# A helical minibinder against Arabidopsis elongation factor 1-gamma 1

A lone cysteine sits in the middle of this binding site, on a helix flanked by aliphatic and aromatic side chains, with charged residues farther out. The target is the GST C-terminal domain of probable elongation factor 1-gamma 1 from Arabidopsis thaliana.

Target sequence: SLIEYAQIEQWIDFSSLEIYASILRWFGPRMGFMPYSAPAEEGAISTLKRALDALNTHLTSNTYLVGHSITLADIITVCNLNLGFATVMTKKFTSEFPHVERYFWTVVNQPNFTKVLGDVKQTEAVPPI

Starting binder, 63 residues: MTAEELVERYVELVRRVAKEVQKEYGETITDEDIEEALRRNRAALLAGAEEAQEMLERGEARQ

The binder's helix 1 lays Tyr10, Val14 and Val17 against that cysteine, Cys79, and also runs along the target's Asn112 to Leu117 stretch. Helix 2 meets the target's Leu72 and Ile76 and the helical face from Glu9 to Tyr20.

All structures and binding changes here come from computation, not measurement. Each mutant is compared with the parent, meaning the best design up to that point.

## Helix 1 and the target's Phe33 loop

If Ala3Ile is made, the binder is predicted to bind about equally well. Near the start of helix 1, alanine only grazes the target's Met34, whereas isoleucine rests on both Phe33 and Met34. Extra nonpolar contact with this peripheral loop seems to be worth little, and the starting design remains the parent.

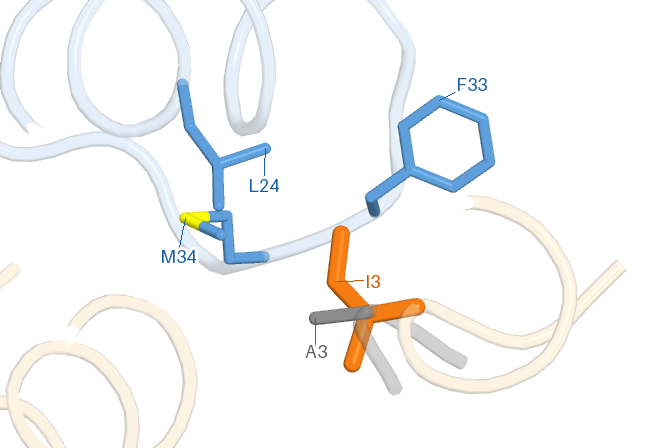
Ala3Ile beside the target's Leu24, Phe33 and Met34, with the old side chain in gray, the new one in orange and target residues in blue. Dashes in these pictures mark polar contacts in a single prediction; the discussion ignores those that don't recur across predictions.

The predicted affinity conferred by Glu24Gln with Ala52Gln roughly equals the parent's. At the end of helix 1, glutamine keeps the hydrogen bond that glutamate makes to the target's Asn112, so that bond does not require a charge. On helix 2, Gln52 reaches the target's Arg25, where alanine has no lasting contact. Neither mutation is kept.

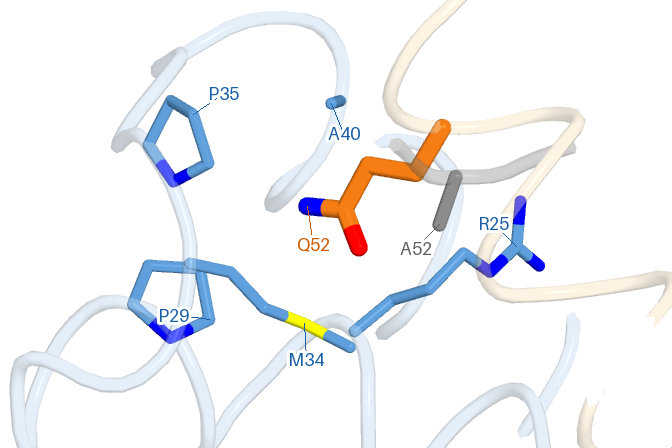
Ala52Gln with the target's Arg25, Met34, Pro35 and Ala40.

## Helix 1 over the target's Ile75, Phe113 and Val116

Arg16Val with Val17Leu is flagged as probably indistinguishable from the parent in modelled binding. Valine at 16 still leans on the target's Val116. The parent's Val17 nestles among the target's Ile75, Cys79, Phe113, Val116 and Leu117, and leucine keeps much of this while losing Cys79 and Leu117. The hydrophobic pocket appears to accept a modest change of shape, and the parent stands.

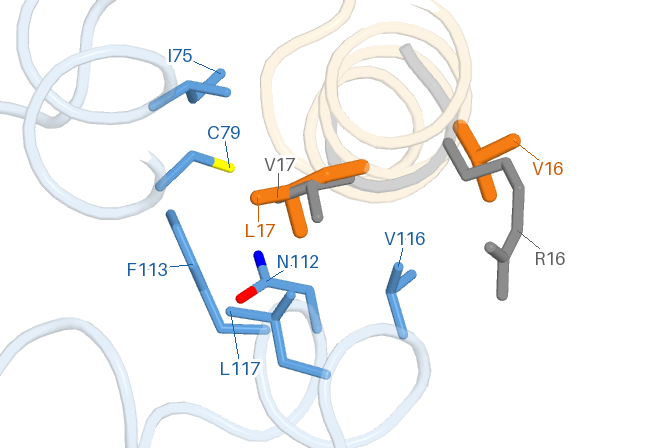
Arg16Val and Val17Leu among the target's Ile75, Cys79, Phe113, Val116 and Leu117.

The expectation is that Val17Pro with Ala18Arg greatly weakens binding. Both original residues touch the target's Ile75, but the mutant has no reliable bound structure from which to read new contacts. Proline probably disrupts helix 1, and arginine would bring a long, charged side chain to a nonpolar spot occupied by a methyl group. Either could be responsible, and both are dropped.

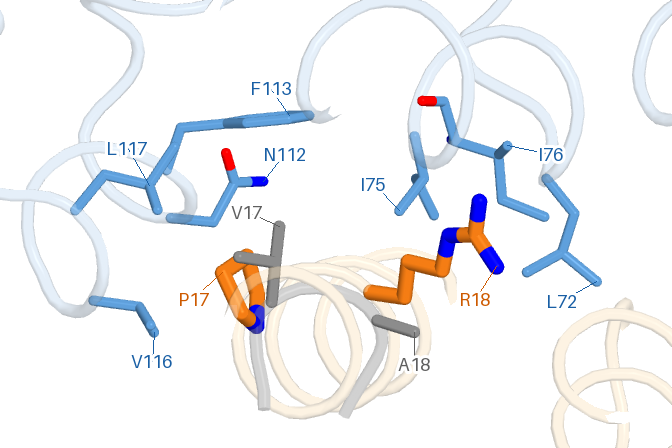
Val17Pro and Ala18Arg laid onto the parent's pose, near the target's Leu72, Ile75, Phe113 and Val116.

The Val17Trp and Ala37Met substitutions together sharply reduce predicted affinity. In the parent, Val17 fills its pocket while Ala37, on helix 2, lies against the target's Leu72. With both enlarged, the binder cannot be placed on the target with confidence. Crowding is a plausible cause, though the two effects cannot be separated, and the parent is retained.

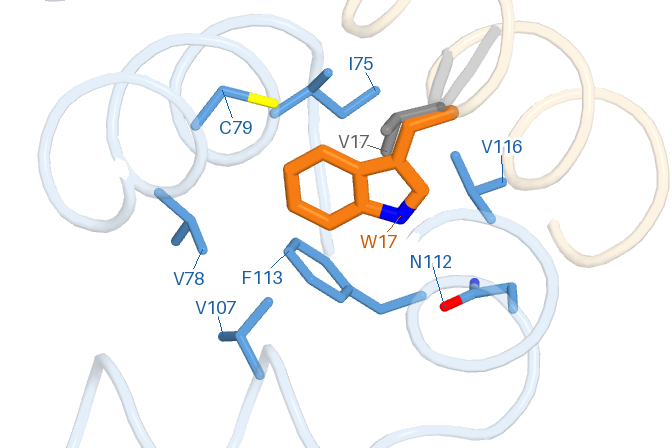
Val17Trp with the target's Ile75, Val78, Cys79, Phe113 and Val116.

Val21Lys with Leu45Ile in the binder: computed binding is far weaker. Val21 on helix 1 contacts the target's Ile75, Asn112 and Phe113. Lysine loses Phe113, reaches Ile70 and hydrogen-bonds to Gln110, which may not repay the cost of bringing a charge into largely nonpolar surroundings. On helix 2, isoleucine at 45 keeps the target's Tyr20 but loses Ser16, so it may share the blame. Neither goes forward.

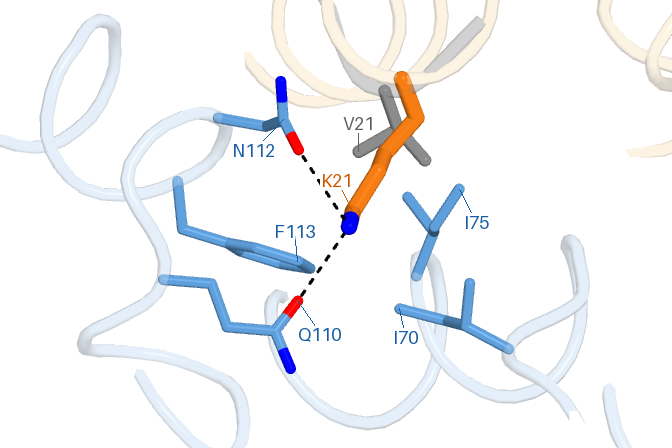
Val21Lys among the target's Ile70, Ile75, Gln110, Asn112 and Phe113.

If Ala3Leu and Val17Arg are made, the binder is expected to bind far worse. No dependable pose emerges to show what replaces Ala3's light touch on the target's Met34 or Val17's pocket contacts. Since position 3 tolerates the similar isoleucine, suspicion falls on arginine, which would force both bulk and charge into the pocket. The mutant is set aside.

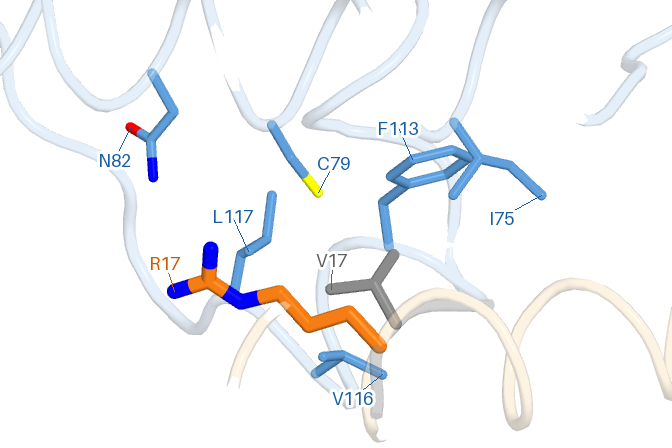
Val17Arg with the target's Ile75, Cys79, Asn82, Phe113 and Leu117.

The modelled affinity conferred by Leu13Gly trails the parent's. Leucine, a helical turn before Val17, sits against the target's Leu117, while glycine merely brushes Val116. The loss probably reflects the missing hydrophobic contact, perhaps compounded by a more flexible helix 1. Leu13 stays.

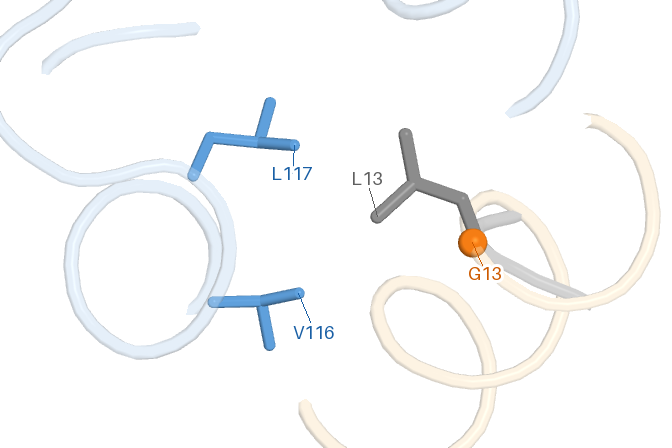
Leu13Gly beside the target's Val116 and Leu117.

Val17Ile with Ala44Ile comes up as probably level with the parent in predicted binding. Ile17 holds all of valine's pocket partners except the target's Cys79. On helix 2, Ile44 adds the target's Asp13 and Ser16 to alanine's contact with Leu17. Other contacts are traded, with the binder's Val21 exchanging the target's Phe113 for Ile70, so gains and losses may cancel. The parent is unchanged.

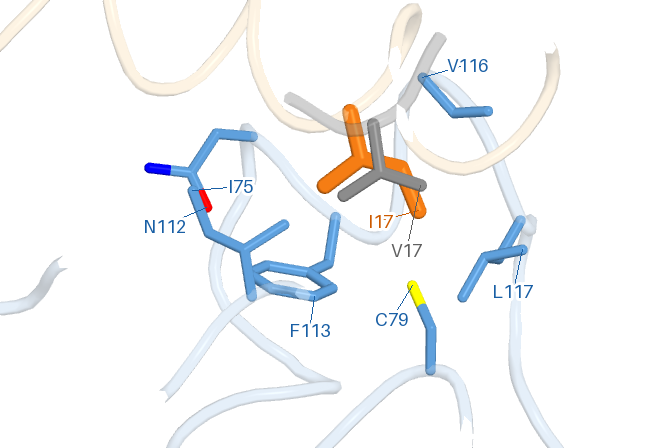
Val17Ile among the target's Ile75, Cys79, Phe113, Val116 and Leu117.

The prediction is that Arg16Asn leaves binding essentially unchanged. The shorter, neutral asparagine touches the target's Val116 just as arginine does, suggesting that neither length nor charge matters much at this helix 1 position. The parent keeps Arg16.

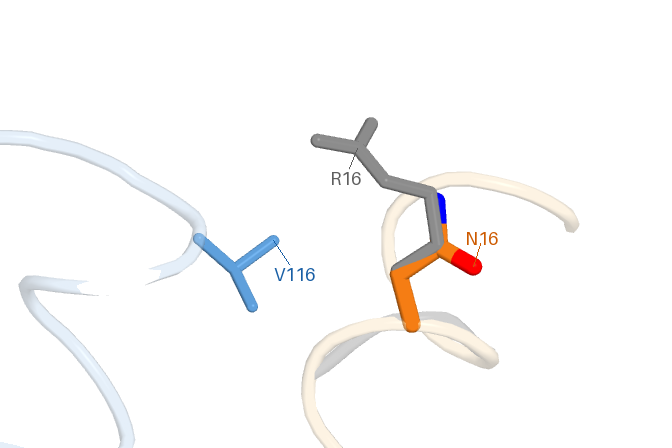
Arg16Asn next to the target's Val116.

## Helix 2 and the target's Ile76 to Asn80 surface

The Asp33Ala and Ala52Glu substitutions together enhance predicted affinity. Both are on helix 2. Position 33 only skims the target's Leu72 with either side chain, while Glu52 forms a salt bridge to the target's Arg25 that alanine cannot make. The binder's Arg40 also gains contact with the target's Ile12 and Asp13 and a hydrogen bond to the Glu9 backbone. The salt bridge is the most visible explanation, but alanine at 33 could help by favoring the helix, and neither mutation is tested alone. This mutant becomes the parent.

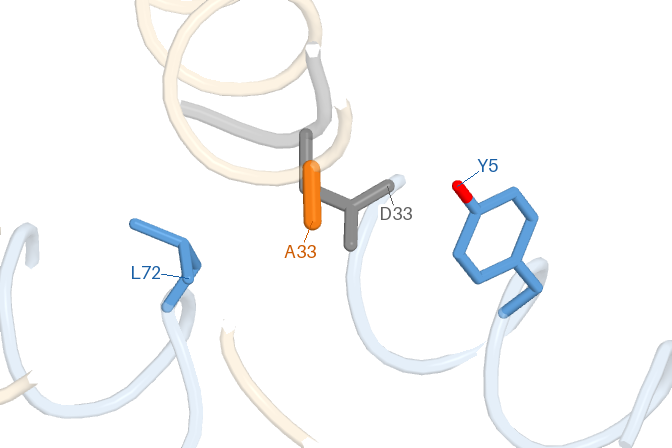
Asp33Ala with the target's Tyr5 and Leu72.

Tyr10Phe with Glu52Phe in the binder: computed binding stays about where it is. Without its hydroxyl, position 10 loses hydrogen bonds to the target's Asn80 and to the backbone of Cys79 and Asn80, although the ring lies against these residues and Tyr20. Phe52 gives up the salt bridge but spreads over the target's Arg25, Met34 and Ala40. Nonpolar packing may compensate for the lost polar bonds. The parent carries on without either mutation.

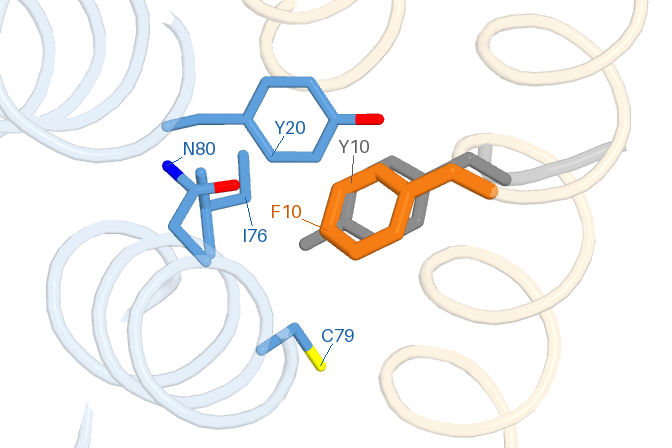
Tyr10Phe among the target's Tyr20, Ile76, Cys79 and Asn80.

If Asn41Leu is made, the binder is predicted to bind better. Midway along helix 2, asparagine hydrogen-bonds to the target's Ser16 and touches Ile76. Leucine forfeits the bond and keeps Ile76, while the binder's Leu56 gains contact with the target's Pro35. An amide must shed water to enter an interface, so leucine may simply be cheaper to bury beside Ile76, and it is also the better helix former. Leu41 joins Ala33 and Glu52 in the parent.

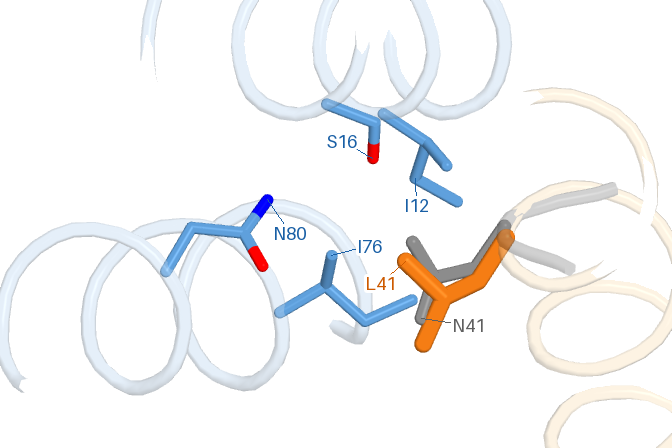
Asn41Leu with the target's Ile12, Ser16, Ile76 and Asn80.

The computed affinity conferred by Ala37Val with Leu41Pro falls far below the parent's. Position 37 moves from the target's Leu72 to Ile12 and Ile76, and position 41 from Ile76 to Tyr20. The whole binder shifts, with its Val17 and Ala18 leaving the target's Ile75. Proline lacks the backbone hydrogen that a helix relies on and probably distorts helix 2, though valine's extra bulk may contribute. Both are discarded.

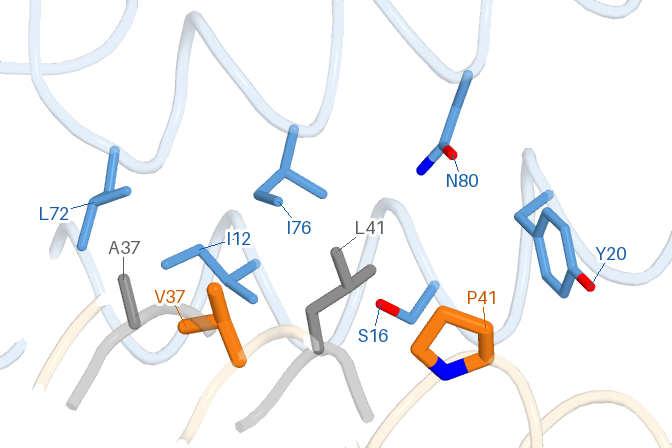
Ala37Val and Leu41Pro near the target's Ile12, Ser16, Tyr20, Leu72 and Ile76.

## The target's Tyr20 and the rim of the site

Tyr10His with Leu45Gly is flagged as probably no different from the parent in modelled affinity. Histidine keeps the target's Tyr20 and a hydrogen bond to Asn80, loses the backbone bonds and reaches Leu83. Glycine removes leucine's packing against the target's Ser16 and Tyr20. The binder resettles, bringing its Met1 onto the target's Phe33 and its Leu6 onto Leu24 and Phe27, while giving up contact at Ile75. The even result could conceal opposing effects, and the parent holds.

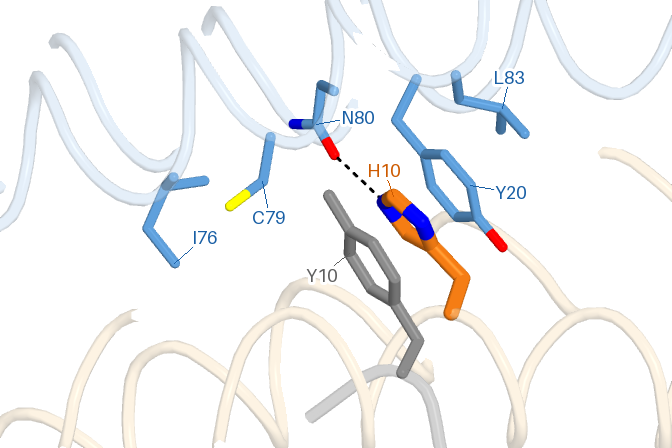
Tyr10His among the target's Tyr20, Cys79, Asn80 and Leu83.

The expectation for Glu24Tyr with Ala44Ile is that binding hardly changes. Tyrosine replaces the hydrogen bond to the target's Asn112 with simple packing, and Ile44 again extends from the target's Leu17 to Asp13 and Ser16. Those added partners are polar, which may be why a larger hydrophobic side chain brings no evident benefit. Neither mutation is adopted.

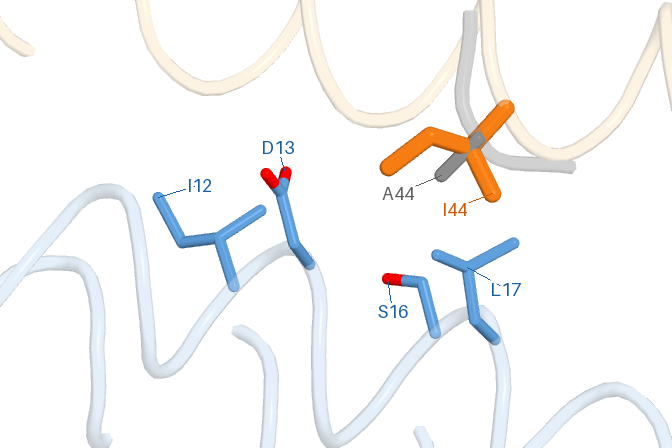
Ala44Ile beside the target's Ile12, Asp13, Ser16 and Leu17.

The Leu13Met and Arg16Trp substitutions are together about neutral for predicted affinity. Methionine preserves leucine's contact with the target's Leu117, the one that glycine loses, consistent with a need for a sizeable nonpolar group at 13. Tryptophan, for all its surface, finds only the target's Val116, as arginine does. The parent remains in place.

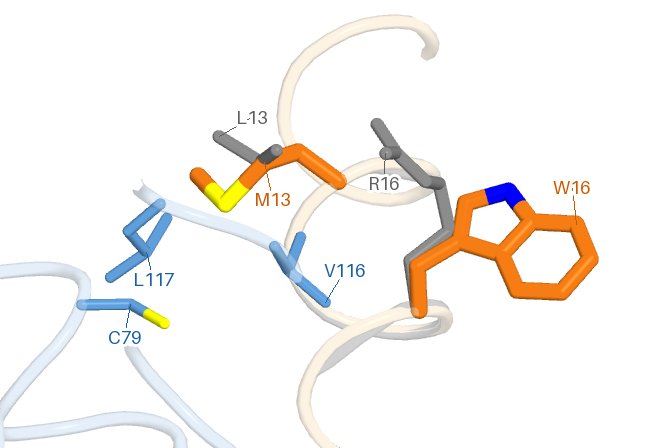
Leu13Met and Arg16Trp with the target's Cys79, Val116 and Leu117.

Tyr10Phe with Glu36Arg in the binder: modelled binding is left much as it is. Phenylalanine again loses the hydroxyl's hydrogen bonds while resting on the target's Tyr20, Cys79 and Asn80. On helix 2, Arg36 settles against the target's Tyr5, which glutamate scarcely reaches. A second even result with Phe10 suggests that the hydroxyl is dispensable, although a partner mutation could compensate each time. The pair is not kept.

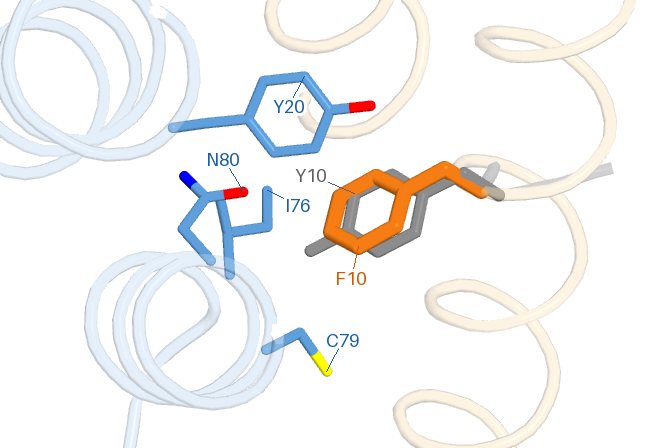
Tyr10Phe with the target's Tyr20, Ile76, Cys79 and Asn80.

If Leu45Gly and Glu52Ala are made, the binder is predicted to bind better. Glycine surrenders leucine's hold on the target's Ser16 and Tyr20 and only grazes Tyr20 and Leu24. In this parent Glu52 already lacks its salt bridge and hardly meets the target's Arg25 or Met34, so alanine, faintly touching Met34 and Pro35, probably costs little. The gains lie elsewhere: the binder's Met1, Ala3 and Leu6 meet the target's Phe33, Met34 and Phe27, respectively, at the expense of some packing on Cys79 and Ile75. Removing leucine may let the binder seat differently. However, similar rearrangements accompany Tyr10His with Leu45Gly and Ala37Val with Leu41Pro without a predicted gain, so the contacts do not fully explain this one. Both mutations are carried forward.

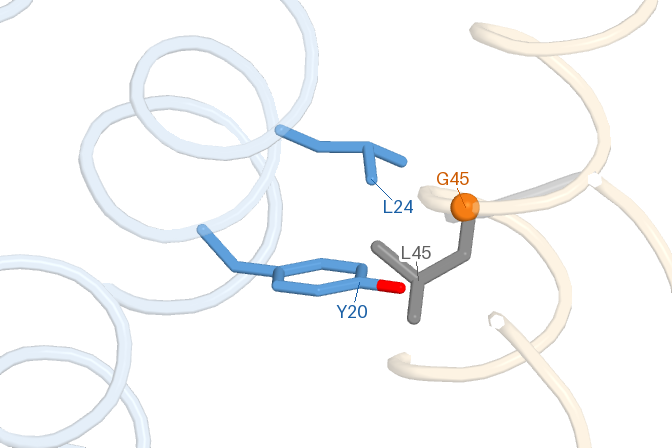
Leu45Gly beside the target's Tyr20 and Leu24, with the old binder laid onto the new pose.

## The whole interface

This last mutant is the best design overall, with predicted binding far better than the start's. It carries Asp33Ala, Asn41Leu and Leu45Gly, position 52 having returned to alanine.

Final binder: MTAEELVERYVELVRRVAKEVQKEYGETITDEAIEEALRRLRAAGLAGAEEAQEMLERGEARQ

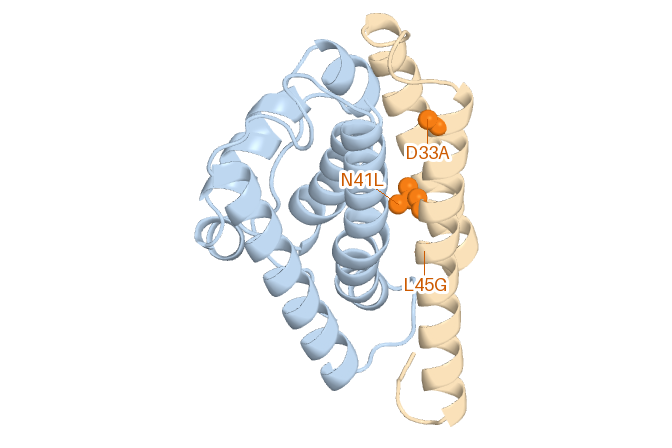
The final complex, with the target in pale blue, the binder in pale orange and the side chains that differ from the start as orange spheres.

The predictions favor a binder whose helix 1 presents an aliphatic face to the target's Ile75, Cys79, Phe113, Val116 and Leu117. Binder position 17 suits valine, leucine or isoleucine, position 13 suits leucine or methionine, and valine is the safe choice at 21. Position 10 carries an aromatic ring against the target's Tyr20 in every version examined, with tyrosine adding hydrogen bonds around Asn80.

On helix 2, the clearest preference is leucine over asparagine at 41, where it finally lies against the target's Ser16 and Tyr20. Alanine is the safe choice at 37, while alanine at 33 and glycine at 45 have support only from paired mutations. Salt bridges border the interface, from the binder's Glu20 to the target's Lys115 and from its Arg40 to the target's Glu9 and Asp13, though their worth is untested. Binder positions 3, 16, 24, 36 and 44 appear permissive, with little to gain from added bulk.

The predictions argue against glycine at 13 and, on the evidence of paired mutations, against proline within either helix, a very large side chain at 17, and positive charge at 17, 18 or 21, where the binder faces the hydrophobic center of the site.